User: The target is the ribosomal protein eL8/eL30/eS12/Gadd45 domain-containing protein from a Candidatus Woesearchaeota archaeon.

Target sequence: MVAITTVIKDKKKLVFGKAETLRILKEGKLAEVFLTTNLNDKESYKRLAALTDTKVNVIKQTNDELGALCRKPYAISIIGLKK

Starting nanobody, numbered sequentially: QVQLQESGGGLVQAGGSLRLSCAASGSTSGISIMGWYRQAPGKEREFVAGIFSNGRTNYADSVKGRFTISRDNAKNTVYLQMNSLKPEDTAVYYCAVVVDTSDSDSDSDPGFTIYWGQGTQVTVSS

This is the structural model for those sequences.
Amino acid sequence: MVAITTVIKDKKKLVFGKAETLRILKEGKLAEVFLTTNLNDKESYKRLAALTDTKVNVIKQTNDELGALCRKPYAISIIGLKK
Amino acid sequence: QVQLQESGGGLVQAGGSLRLSCAASGSTSGISIMGWYRQAPGKEREFVAGIFSNGRTNYADSVKGRFTISRDNAKNTVYLQMNSLKPEDTAVYYCAVVVDTSDSDSDSDPGFTIYWGQGTQVTVSS
Repeated sequence: MVAITTVIKDKKKLVFGKAETLRILKEGKLAEVFLTTNLNDKESYKRLAALTDTKVNVIKQTNDELGALCRKPYAISIIGLKK
Repeated sequence: QVQLQESGGGLVQAGGSLRLSCAASGSTSGISIMGWYRQAPGKEREFVAGIFSNGRTNYADSVKGRFTISRDNAKNTVYLQMNSLKPEDTAVYYCAVVVDTSDSDSDSDPGFTIYWGQGTQVTVSS
């Protein structure tokens, strides 16, 4: 399990937010996706990620906490790490 | 609403080949990814292969070099050519199709739906 605090240090491979992360996930260009603890229906995202050979990590942070960690003025439910 | 019809499963000797097919019908606009999973008795369902609308493919390490996934976008059909089959490939194989549904940013709506086939048995005898 990769710590989210380590992942966010390398910003040039990061994708922020549900819509953009899902778009790139569906292109098969993500190595990993990180799901917040309060994201609904995590199982759907896990199955989608498996079809795209993408590792899934469920983190302890809520969407509000992840947004704060990424220094954004909004909540972030999902982030992705590009290949 | 997408309906999936799988075919091509069966019994085959080790070293043999099978070709699985899965045709999608119904509301097929928005199909982005088609793929295959398998489930052996007493095990969790595992990823086998996926193919994107742009033709890019992904394979589980256990099947690379032996299995080939392909799709016919005009027929909304995905295929799995399985060569050099081994007894450990014995499983029920499930077709999966991902359909994009909406552009909602709500955390309660994932923006896609995954449809599953009923499964087709593949048995590889030694």

Advisor: Every structure and binding outcome here is a computed prediction, and none has been measured.

User: The first mutant changes D to N at position 100 in the binder's CDR3, where D100 forms a salt bridge with target K26. Is it predicted to bind more strongly?

Advisor: No, predicted binding is comparable. N100 still lies against K26 and hydrogen-bonds to it, so a neutral polar partner seems sufficient. The starting design remains the template, the best design so far.

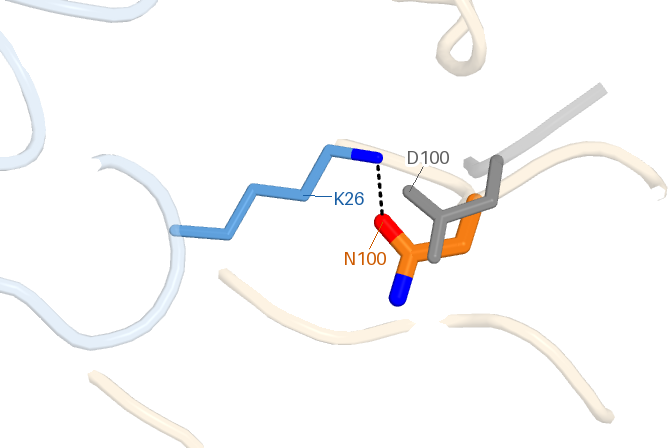
D to N at position 100 near target K26, with the old side chain gray, the new one orange and target residues blue. These views use one predicted model apiece and draw its polar contacts as dashes; the description keeps to bonds found in a majority of the models.

User: In CDR2, F52 rests against target K26, E27, G28 and T52. Would F to N at position 52 be preferred over the template?

Advisor: Yes, it is predicted to bind far better and becomes the template. N52 hydrogen-bonds to the target backbone at K26 and E27, and binder I33 gains contact with target T52. Here a target helix gives way to a loop, likely exposing backbone groups that an amide can satisfy and a phenyl ring cannot.

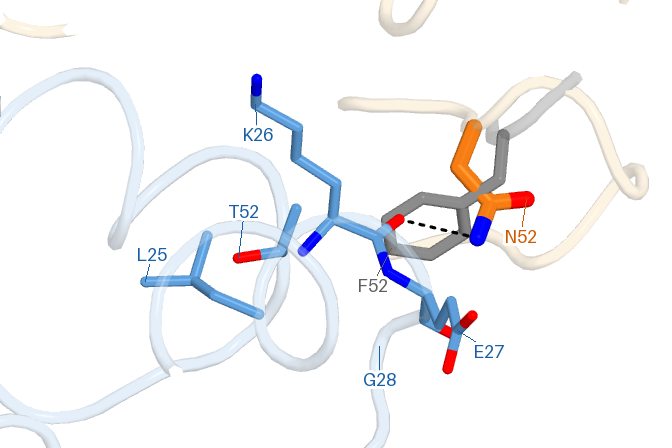
F to N at position 52, with target L25, K26, E27, G28 and T52.

User: S32 in CDR1 only grazes target K26. Does S to G at position 32 improve the predicted fit?

Advisor: No, modelled binding worsens. G32 has no consistent target contact. Losing so faint a touch hardly explains the result, though glycine might loosen the loop.

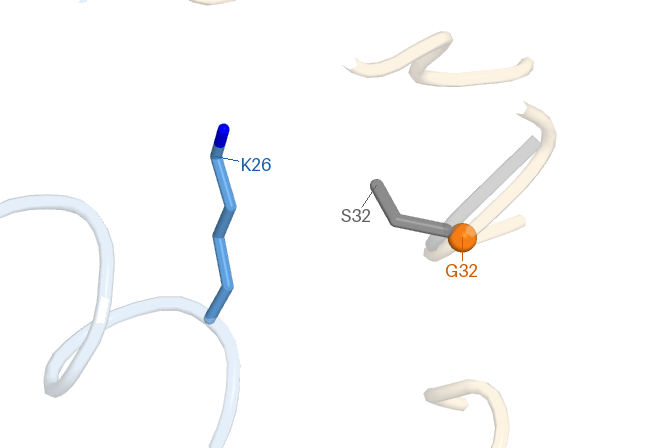
S to G at position 32, beside target K26.

User: S106 in CDR3 hydrogen-bonds through its backbone to target K18. With S to R at position 106, is binding expected to be tighter?

Advisor: No, it is expected to be about as tight. R106 keeps the same bond, which probably explains why the side chain matters little.

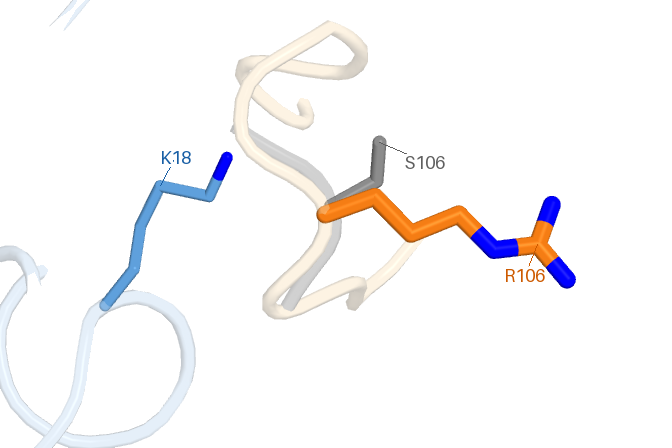
S to R at position 106, beside target K18.

User: D107 in CDR3 hydrogen-bonds to target N63 and S77. Determine whether predicted binding rises after D to G at position 107.

Advisor: It stays flat in the prediction. G107 loses those bonds and merely brushes target K18 and L39. Exposed hydrogen bonds may offer little over bonds to water.

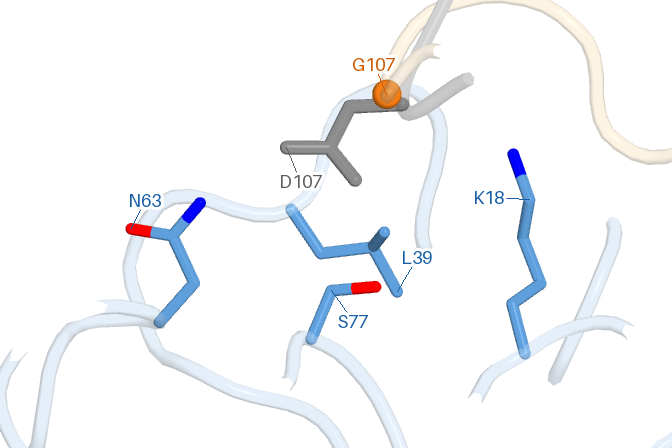
D to G at position 107, with target K18, L39, N63 and S77.

User: Back at S32, with its faint touch on target K26, is the mutant with S to E at position 32 predicted to bind more strongly?

Advisor: No, it is predicted to bind more weakly. E32 also just skims K26, forming no salt bridge despite the opposite charge. The contacts leave the loss unexplained.

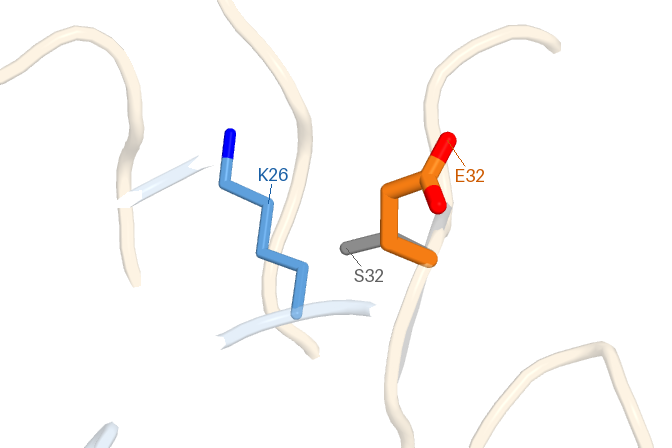
S to E at position 32, beside target K26.

User: V98 in CDR3 sits against target L48. Would V to N at position 98 be preferred?

Advisor: No, the template is predicted to bind better. N98 still meets L48, and binder S104 gains a backbone hydrogen bond to target K18. The likely cost is placing a polar amide against a leucine, which cannot replace its bonds to water.

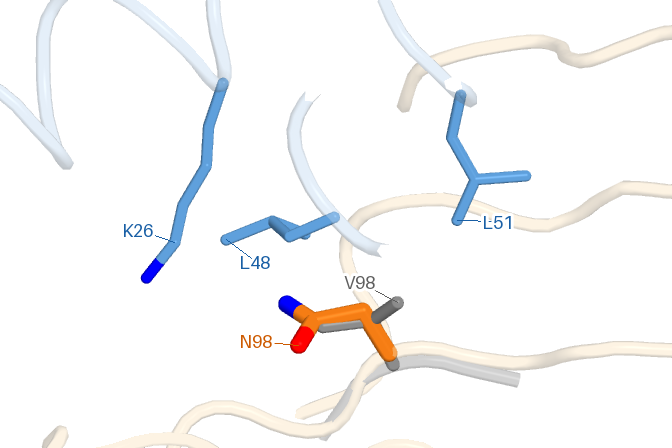
V to N at position 98, with target K26, L48 and L51.

User: D105 in CDR3 hydrogen-bonds to the backbone of target A19. Does D to G at position 105 improve modelled complementarity?

Advisor: No, predicted binding is essentially unchanged. G105 makes no lasting contact with the target, suggesting that the bond is dispensable.

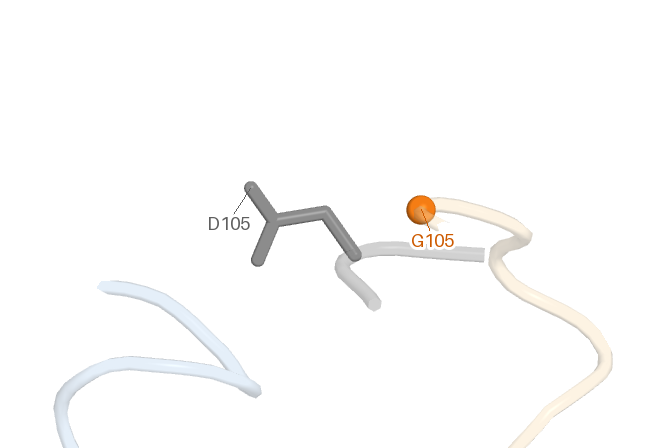
D to G at position 105, with the old binder laid onto the new pose and no target residue near enough to draw.

User: I33 in CDR1 contacts target K26, L51 and T52. With I to V at position 33, is the mutant expected to bind more tightly?

Advisor: Yes, tighter binding is predicted, and this becomes the template. V33 keeps those partners and adds target L48. Being one carbon smaller, valine may settle more closely into this largely hydrophobic patch.

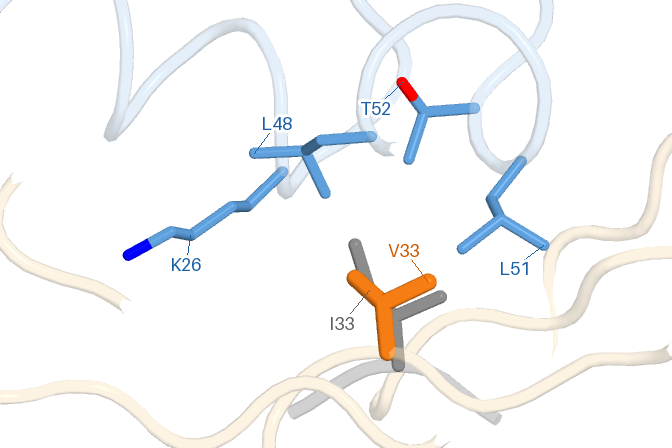
I to V at position 33, with target K26, L48, L51 and T52.

User: D109 in CDR3 makes a backbone hydrogen bond to target K18. Does predicted binding rise after D to G at position 109?

Advisor: No, the prediction stays level. G109 only brushes K18, so the bond appears to contribute little in this template.

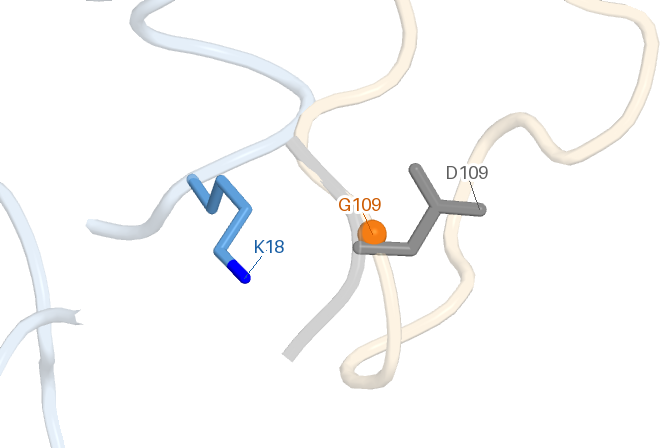
D to G at position 109, beside target K18.

User: Its neighbor S108 lightly touches target K18 and N40. Is S to G at position 108 predicted to strengthen binding?

Advisor: No, it is predicted to bind comparably. G108 retains just a glancing contact with K18, and the serine probably has little to lose.

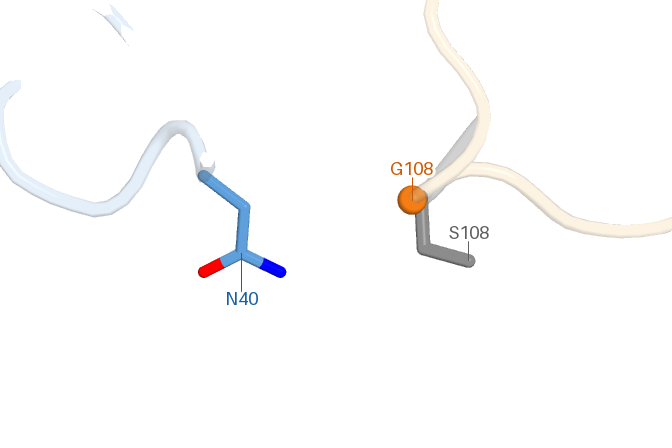
S to G at position 108, beside target N40.

User: R56 in CDR2 lies against target G28, hydrogen-bonds to its backbone and sits near the like charge of target K83. Would R to L at position 56 be preferred?

Advisor: No, neither is predicted to bind better. L56 stays against G28, shedding both the hydrogen bond and the charge proximity. These effects may cancel, or both may be small.

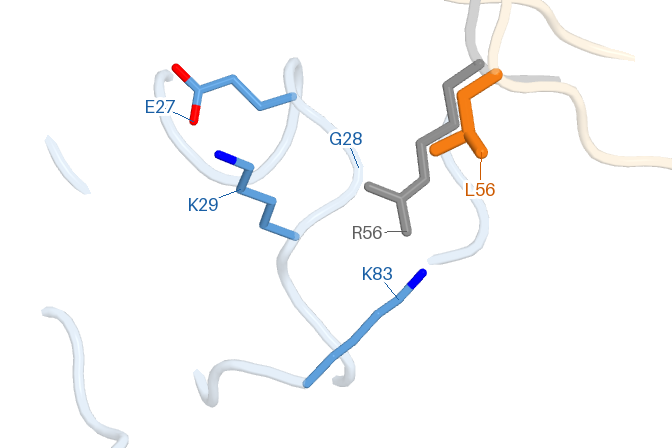
R to L at position 56, with target E27, G28, K29 and K83.

User: G111 in CDR3 has only marginal contact with target K26. Does G to P at position 111 improve the modelled interface?

Advisor: Yes, predicted binding improves, making this the template. P111 nestles against target K18, L22 and Y45. Binder P110 gains contact with target D41, while binder D109 loses its backbone bond to K18. The proline ring probably supplies useful nonpolar surface, and it may also stiffen the loop.

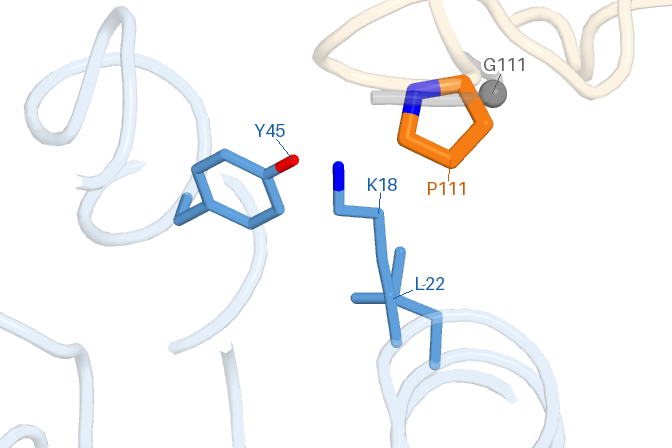
G to P at position 111, with target K18, L22 and Y45.

User: Binder N52 hydrogen-bonds to the backbone of target K26 and E27. With N to F at position 52, is the mutant expected to bind more tightly than the current template?

Advisor: No, far less tightly, by prediction. F52 leans on target K26, G28 and T52 without those bonds. Other contacts also vanish: binder V33 with target L48, binder Y37's packing against target R47, and binder N58's bond to the target A50 backbone. The ring seems both to leave backbone groups unsatisfied and to disturb the surrounding fit.

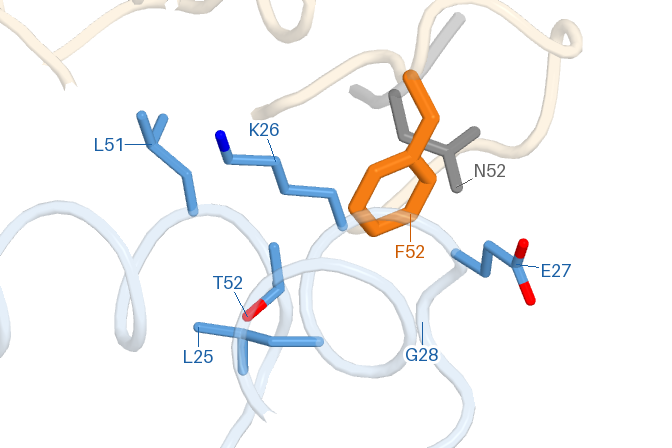
N to F at position 52, with target L25, K26, E27, G28, L51 and T52.

User: Binder V33 contacts target K26, L48, L51 and T52. Determine whether predicted binding rises after V to I at position 33.

Advisor: It falls in the prediction. I33 keeps the other partners but loses L48. Valine's advantage thus holds with P111 present, consistent with a site too snug for the extra carbon.

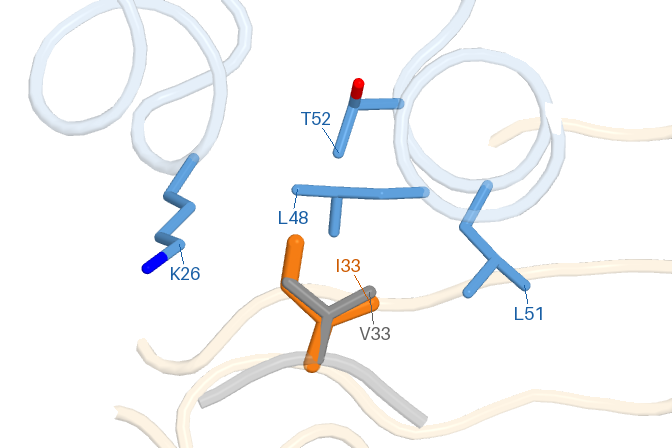
V to I at position 33, with target K26, L48, L51 and T52.

User: G35 in CDR1 is just within reach of target L51. Is the mutant with G to Q at position 35 predicted to bind more strongly?

Advisor: No, its predicted binding is far weaker. No reliable bound arrangement emerges, so its contacts are uncertain. Plausibly, glycine leaves room for the target helix carrying L51, and glutamine obstructs it.

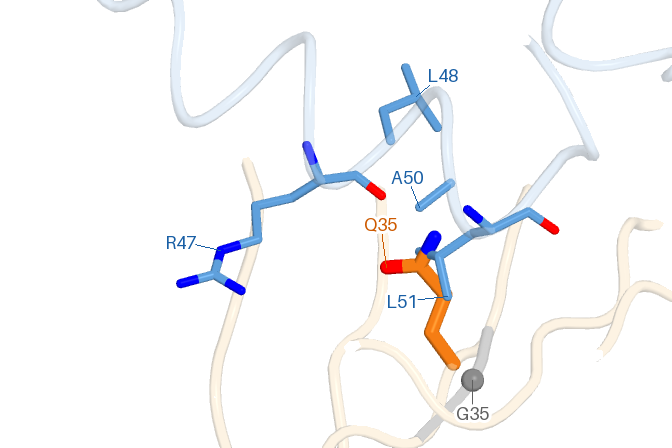
G to Q at position 35, with the mutant laid onto the template's pose near target R47, L48, A50 and L51.

User: N58 in CDR2 hydrogen-bonds to the backbone of target A50 and touches target D53. Would N to F at position 58 be preferred?

Advisor: No, the predictions favor neither. F58 spreads across target G28, L51, T52 and D53 but gives up the A50 bond. Binder R56 gains a bond to the target E27 backbone as binder N52 loses its own. Broader packing may roughly offset the lost polar contact.

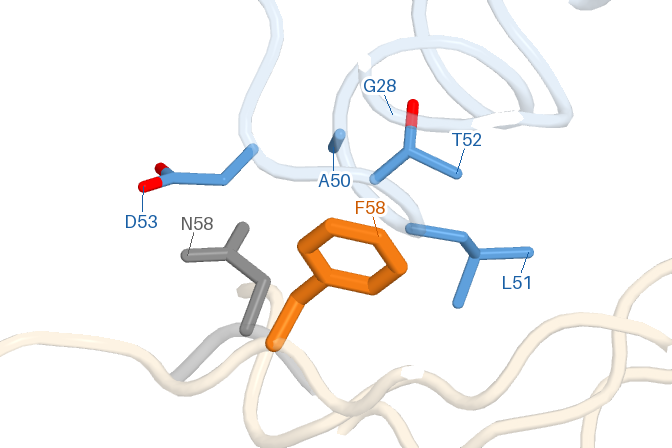
N to F at position 58, with target G28, A50, L51, T52 and D53.

User: Binder S32 still only skims target K26. Does S to L at position 32 improve predicted complementarity?

Advisor: No, modelled binding worsens. L32 packs against target L22 and K26, but binder V33 loses K26 and L48, and binder N52 loses its bond to the K26 backbone. Since glycine, glutamate and leucine all fare worse, serine may support a loop shape that positions its neighbors.

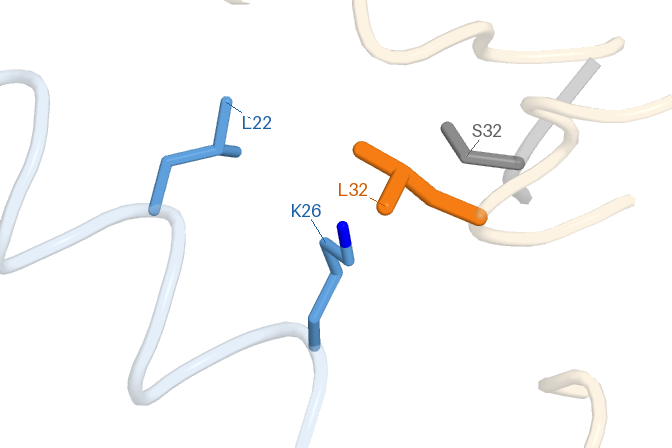
S to L at position 32, with target L22 and K26.

User: Which design is best overall, and what does this target want from a binder?

Advisor: The best carries F to N at position 52, I to V at position 33 and G to P at position 111. It is predicted to bind far better than the start, with a confidently modelled interface.

Final sequence: QVQLQESGGGLVQAGGSLRLSCAASGSTSGISVMGWYRQAPGKEREFVAGINSNGRTNYADSVKGRFTISRDNAKNTVYLQMNSLKPEDTAVYYCAVVVDTSDSDSDSDPPFTIYWGQGTQVTVSS

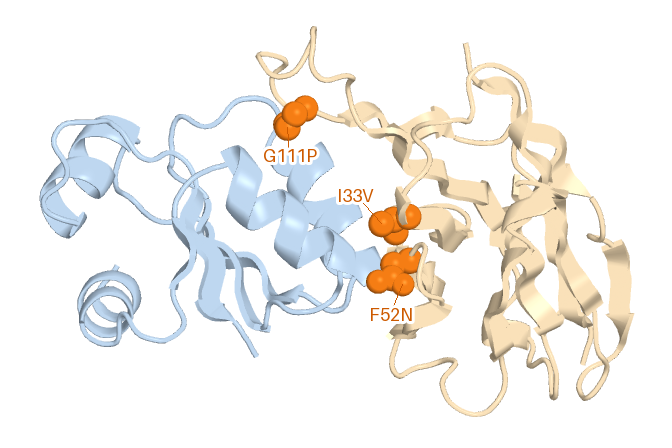
The final complex, with the target pale blue, the binder pale orange and the side chains that differ from the start as orange spheres.

The predictions favor compact nonpolar side chains against the target's helices: valine at binder positions 33 and 98 near target L48, and proline at 111 against target K18, L22 and Y45. At binder position 52, they favor asparagine, whose amide bonds to the backbone of target K26 and E27. Binder Y37, F47, P110, F112, I114 and W116 also cover the helical surface, though no substitution tests their importance.

The predictions are indifferent to the substitutions tried at binder positions 56, 58, 100 and 105 to 109. Position 109 deserves caution, because its test precedes P111, and in the final model D109 forms a salt bridge with target K18 and hydrogen-bonds to target N40 and Y45.

They favor keeping binder S32 and G35, and avoiding isoleucine at 33, a polar amide at 98 and, above all, phenylalanine at 52 or glutamine at 35.